# Reading a nanobody's interface with a bacterial ester cyclase

The target was a bacterial ester cyclase, possibly one domain of a larger protein, and the binder was a 117-residue nanobody.

Target sequence: MAESNEERVRSANDEIIGNGNLDVVDQIFSSDYVVHTGDKDYKGTQFVRRFVNQLRSAIPDIRVGEVEILMQKDDTITWQRTLSGTHQASMMGIPPSGKSVEWRDILVTRFDGEQIIEEWAVSDLAGQLLLKLPPA

Starting nanobody: QLQLVESGGGLVQAGGSLRLSCTASGSTVSMGWFRQGPGKEREFVAYIKVRSGTTYYADSVKGRFTISRDNAKNTLYLQMNSLKSEDTAVYYCAATKGYGMGDPAVWGKGTRVTVSS

The site on the target included hydrophobic helical surfaces at F47/F51 and L130/L131, a strand at A121–S123, a loop at M92–I94 and a polar stretch at T37–K40. Numbering is sequential along each chain, without an antibody scheme, and all substitutions are in the nanobody.

All structures and binding changes were computed rather than measured, reflecting how a prediction model judged each variant's interface. Each step was made from, and compared with, the best design so far.

## Contacts around the target's C-terminal strand and helix

Step 1 was Y47I/Y99T. Nanobody Y47 rested on target L130 and L131, while Y99 lay against target V122 and S123, sharing a backbone hydrogen bond with the latter. The pair was predicted to diminish binding sharply. No reliable pose emerged; losing two aromatic rings may have removed too much contact surface.

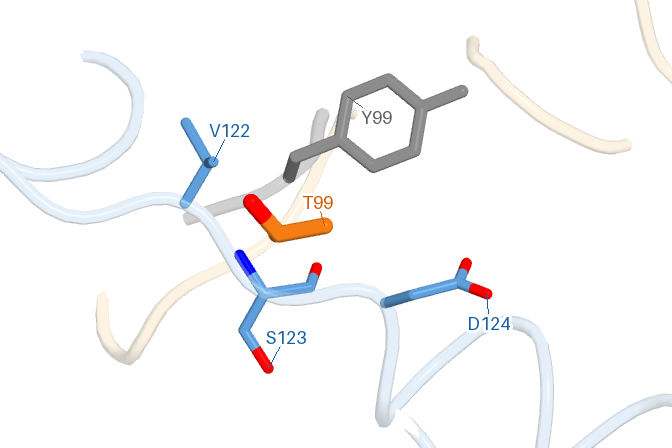
Y99T, overlaid on the earlier pose, is shown with the old side chain gray, the new one orange and target V122, S123 and D124 blue. Here and below, any dashes link polar atoms that lie close in one sampled model; the description keeps to bonds found in a majority of the models.

Step 2, T96Y/D103Q, replaced a threonine touching target A126 and an aspartate near the similarly charged target D39. A large reduction in affinity was expected. The nanobody could not be placed with confidence, but crowding by the tyrosine may have outweighed any relief of repulsion.

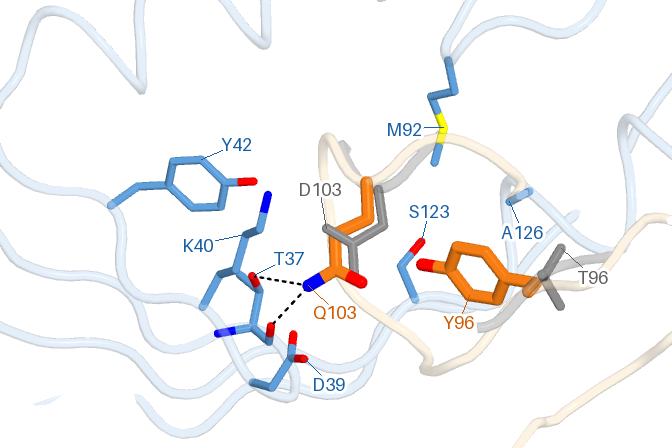
D103Q and T96Y appear with target D39, K40 and A126.

In step 3, Y47W/A95D changed the tyrosine on target L130 and L131 and an alanine that grazed target L130. This was predicted to diminish binding greatly. The pose was uncertain, though a carboxylate near leucines would plausibly be costly to bury.

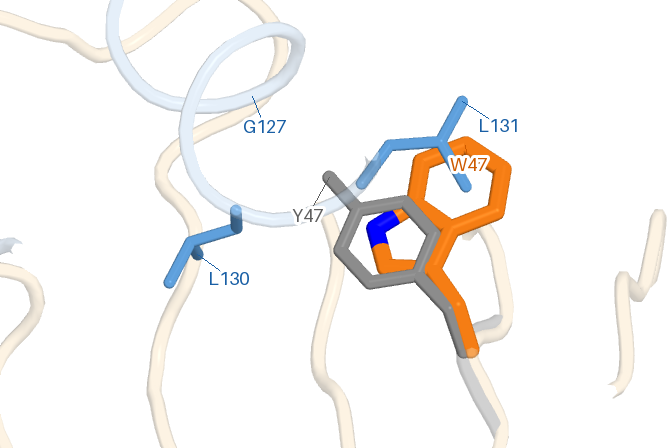
Y47W is superimposed on the earlier pose beside target G127, L130 and L131.

Step 4 made Y56H/A105S. Nanobody Y56 contacted target L131, and A105 sat against target I94 and L130 with a backbone hydrogen bond to target M92. The substitutions were expected to reduce affinity severely. No dependable pose resulted, perhaps because both put more polar side chains against hydrophobic partners.

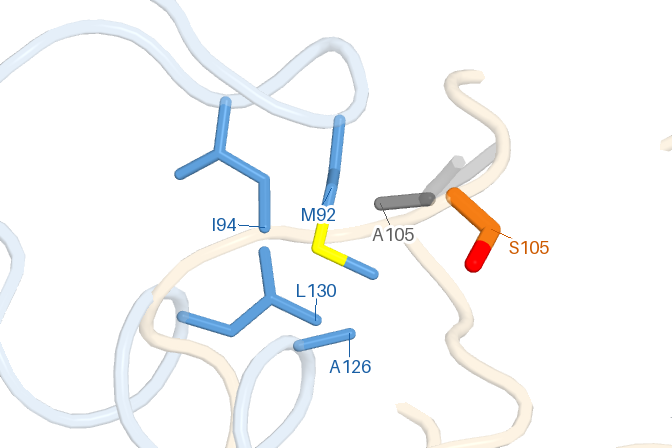
A105S is laid onto the earlier pose near target M92, I94 and L130.

## The long binding loop and the framework

Step 5, K97R/G102L, fell within CDR3, the nanobody's long binding loop. K97 only brushed target D39, and G102 had little contact with target F51 and M92. The pair was predicted to boost binding and became the best design so far. L102 settled against target F47 and F51, while R97 lay near another positive charge, target K40. Covering the aromatic patch seemed the likelier benefit, although neither substitution was tested alone.

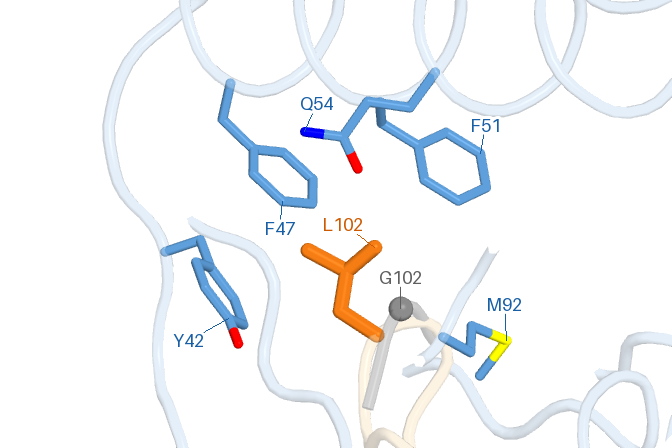
G102L is shown with target F47, F51, Q54 and M92.

With R97 and L102 carried forward, step 6 added Y47N/G100I. Nanobody Y47 covered target L130 and L131, and G100 skimmed target T37, G38 and M92. Predicted binding diminished steeply, and no trustworthy pose remained. Asparagine may have covered the leucines poorly, or isoleucine may have lacked room.

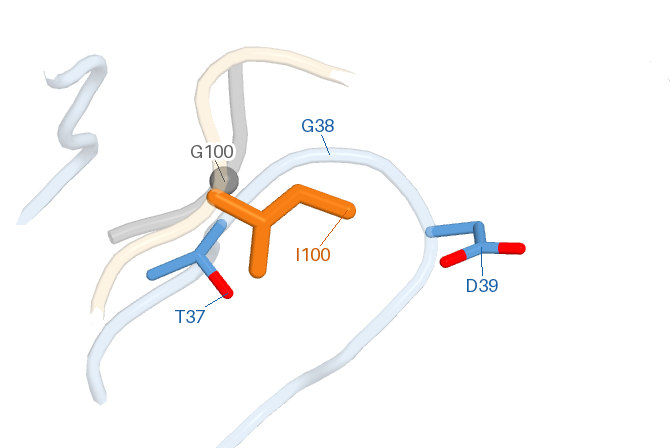
G100I appears beside target T37, G38 and D39.

Step 7, Y99N/G100H, altered the tyrosine on target V122 and S123 along with the same lightly contacting glycine. It was expected to reduce affinity substantially. The pose was unresolved, so disruption of the loop's pairing with the target strand was only a possibility.

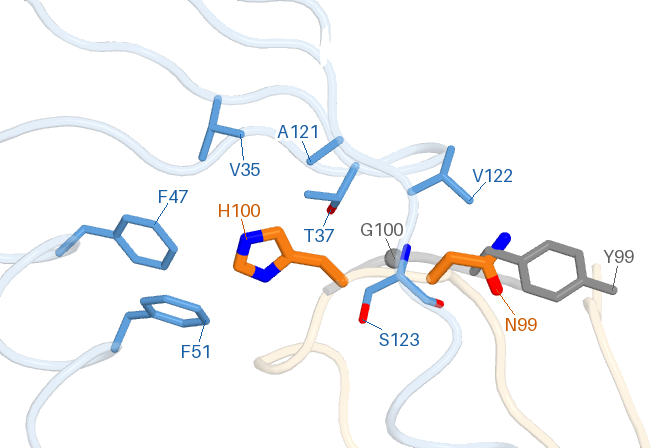
Y99N and G100H are drawn with target T37, V122 and S123.

Step 8 used Y56L/G100Q, changing the tyrosine on target L131 and the glycine near target G38. Much diminished binding was predicted, without a reliable pose. Glycine may allow a tight fit or a backbone turn that other residues resist, but each of its replacements came with a second substitution.

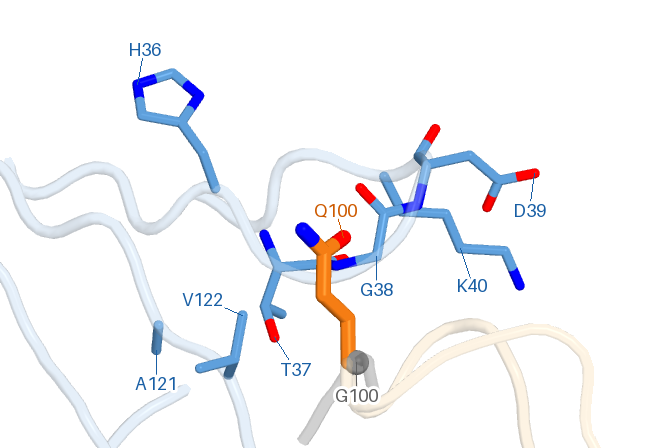
G100Q is overlaid on the earlier pose near target T37, G38 and D39.

## The aromatic patch and its neighbors

Step 9 was Y99L/M101I. Nanobody Y99 lay along target V122 and S123, while M101 touched target T37, F51, A121 and S123 and hydrogen-bonded to T37 through its backbone. The pair was expected to reduce affinity greatly. Both new residues kept the same partners and hydrogen bonds, so the contacts did not explain the loss.

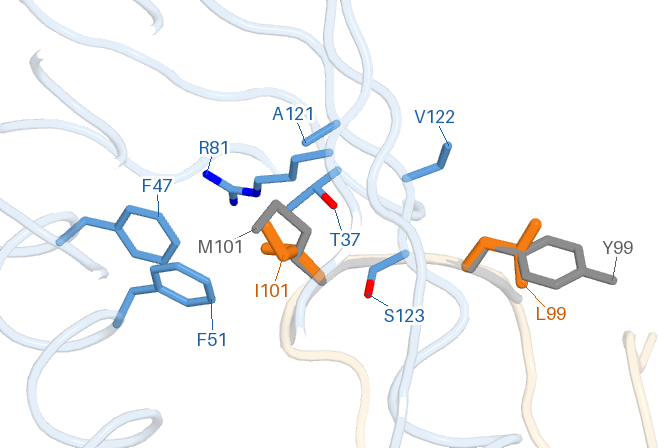
M101I and Y99L appear among target T37, F51, A121, V122 and S123.

In step 10, Y56M/L102Y replaced the tyrosine on target L131 and the leucine on target F47 and F51. Binding was predicted to diminish markedly. Both kept those partners, and Y102 also reached target T37 and Y42. Elsewhere, nanobody R97 left target K40, and Y99 stopped packing against target S123. The larger ring may have displaced the loop, a reminder that extra contacts need not mean a better fit.

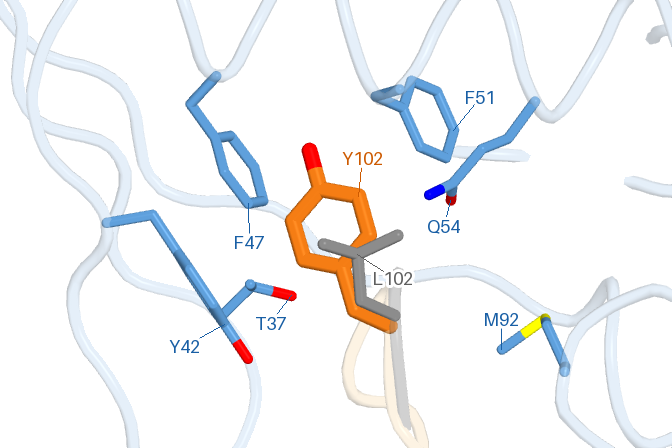
L102Y is shown with target T37, Y42, F47 and F51.

Step 11, Y99E/A105I, changed two residues with backbone hydrogen bonds to the target: Y99, lying on target V122 and S123, and A105, on target I94 and L130. Expected affinity was far lower, and the pose was uncertain. A new charge or added bulk could have disturbed those close backbone approaches.

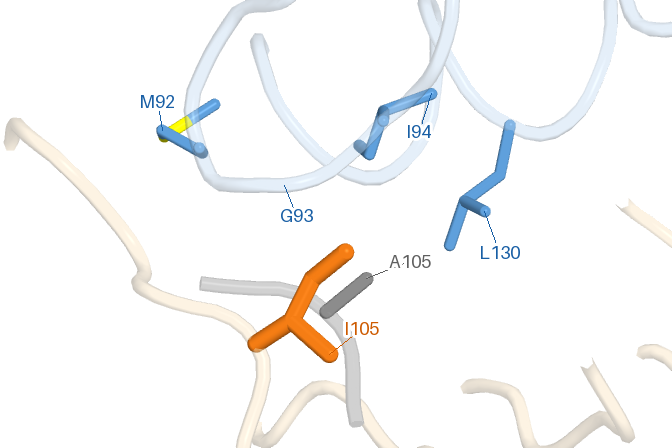
A105I appears beside target M92, G93, I94 and L130.

Step 12 made G98S/M101L. Nanobody G98 had no consistent partner, whereas M101 touched target T37, F51, A121 and S123. The pair was expected to enhance affinity and was carried forward. S98 just grazed target G38. L101 kept the backbone hydrogen bond to target T37 and traded contact with target S123 for target F47. Nanobody R97 moved from target K40 into a salt bridge with target D39, and L102 reached target Q54. Leucine's shape may have seated the loop better, though serine could also have contributed.

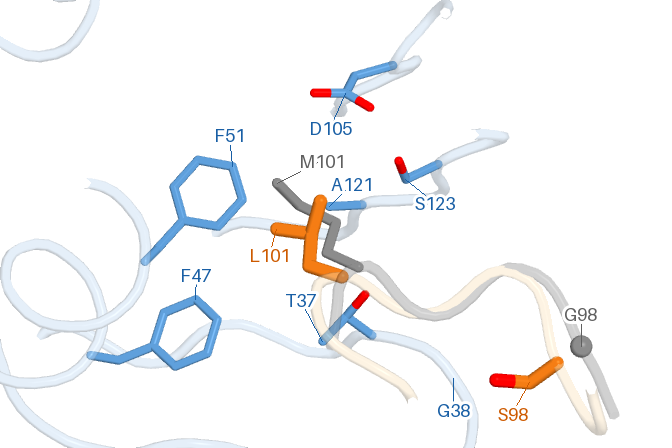
M101L and G98S are drawn with target T37, G38, F47 and F51.

## The polar edge and surrounding contacts

Step 13, R97N/A105L, replaced the arginine paired with target D39 and the alanine against target I94 and L130. It was predicted to diminish binding strongly. N97 made a hydrogen bond in place of the salt bridge. L105 kept alanine's contacts, but nanobody F44 lost target L131 and nanobody W107 lost target L130. Weaker charge attraction and a bulky leucine wedging the surfaces apart were both plausible causes.

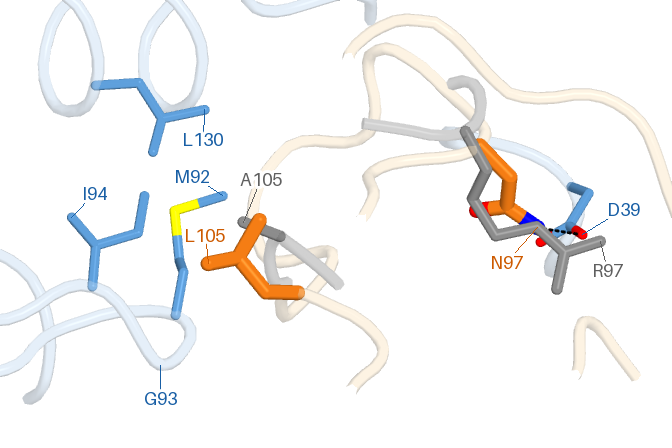
A105L and R97N appear with target D39, M92, I94 and L130.

In step 14, Y99W/D103L changed the tyrosine on target V122 and S123 and the aspartate near target D39. Expected affinity dropped sharply. W99 retained the backbone hydrogen bond but lost the packing, and L103 leaned on target K40. Nanobody T96 regained target A126, yet R97 lost its salt bridge and L102 lost target Q54. These losses may have outweighed removing the repulsion.

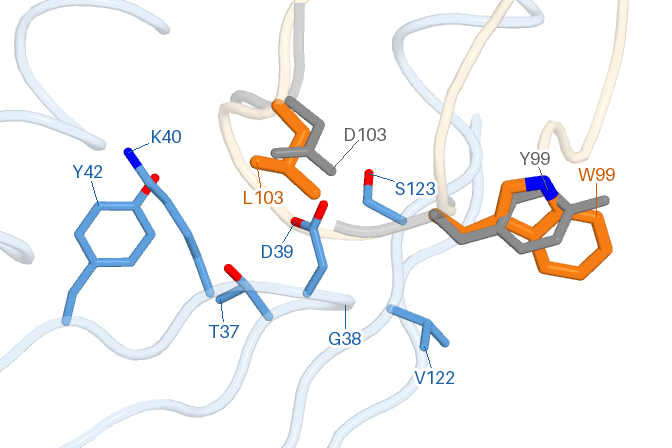
D103L and Y99W are shown near target D39, K40, V122 and S123.

Step 15, Y47S/D103Q, altered the tyrosine on target L130 and L131 and again the aspartate near target D39. The pair was predicted to diminish binding heavily. S47 touched target L131 and hydrogen-bonded to its backbone, while Q103 made only glancing contacts. The pose shifted: nanobody R42, F44 and K49 gained target P95, K132 and L131, respectively, while nanobody F34 and W107 lost target L133 and L130. The tyrosine ring may have helped hold the framework in position.

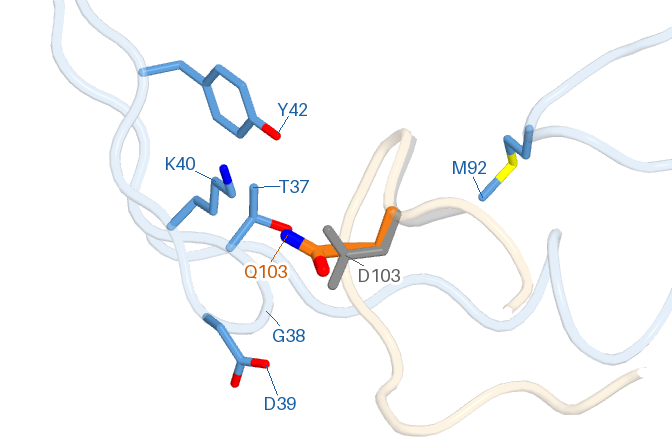
D103Q appears with target T37, D39, K40 and Y42.

Step 16, Y56E/L102K, replaced the tyrosine on target L131 and the leucine on target F47, F51 and Q54. It was expected to reduce affinity by a wide margin. E56 still touched target L131, and K102 lay on both phenylalanines and hydrogen-bonded to target Q54. Nanobody T96 regained target A126, but R97 approached target K40, Y47 lost target L130, and L101 lost target F47. Placing charges against hydrophobic surfaces was a likely cost.

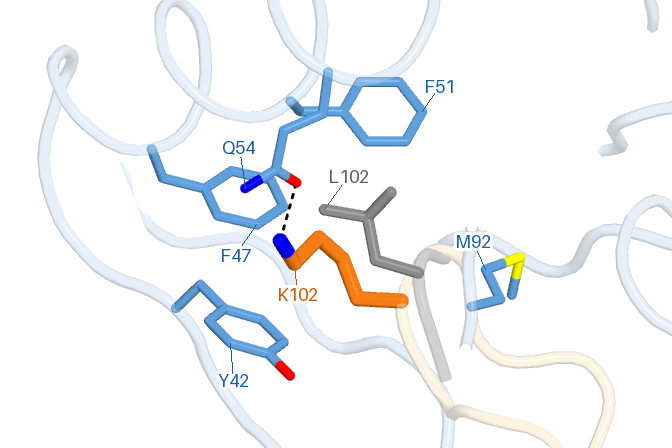
L102K is drawn beside target F47, F51 and Q54.

## The whole interface

The best design overall came from step 12 and carried K97R/G98S/M101L/G102L. Together, these substitutions were predicted to boost binding greatly over the start, with a confidently modelled interface.

Final nanobody: QLQLVESGGGLVQAGGSLRLSCTASGSTVSMGWFRQGPGKEREFVAYIKVRSGTTYYADSVKGRFTISRDNAKNTLYLQMNSLKSEDTAVYYCAATRSYGLLDPAVWGKGTRVTVSS

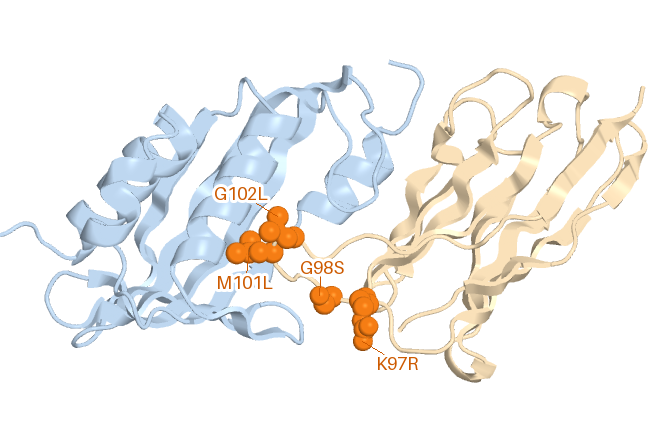
The final complex shows the target in pale blue, the nanobody in pale orange and the side chains that differ from the start as orange spheres.

The predictions favored leucines at nanobody positions 101 and 102 over target F47 and F51, with R97 paired to target D39 and a small serine at position 98. They also favored keeping Y99 along the target strand, glycine at 100, and a compact A105 beside the target's M92 loop. Backbone hydrogen bonds from nanobody positions 99, 101 and 105 anchored CDR3, while the nanobody's aromatic F34, F44, Y47, Y56 and W107 covered target L130, L131 and L133.

Because substitutions came in pairs, lessons about single positions remained inferences. With that caution, the predictions argued against replacing the nanobody's interface tyrosines, enlarging positions 100 or 105, putting tyrosine at 102, or setting charges on the hydrophobic patches. Even nanobody D103, despite its like-charged neighbor, was better left in place in every combination tried.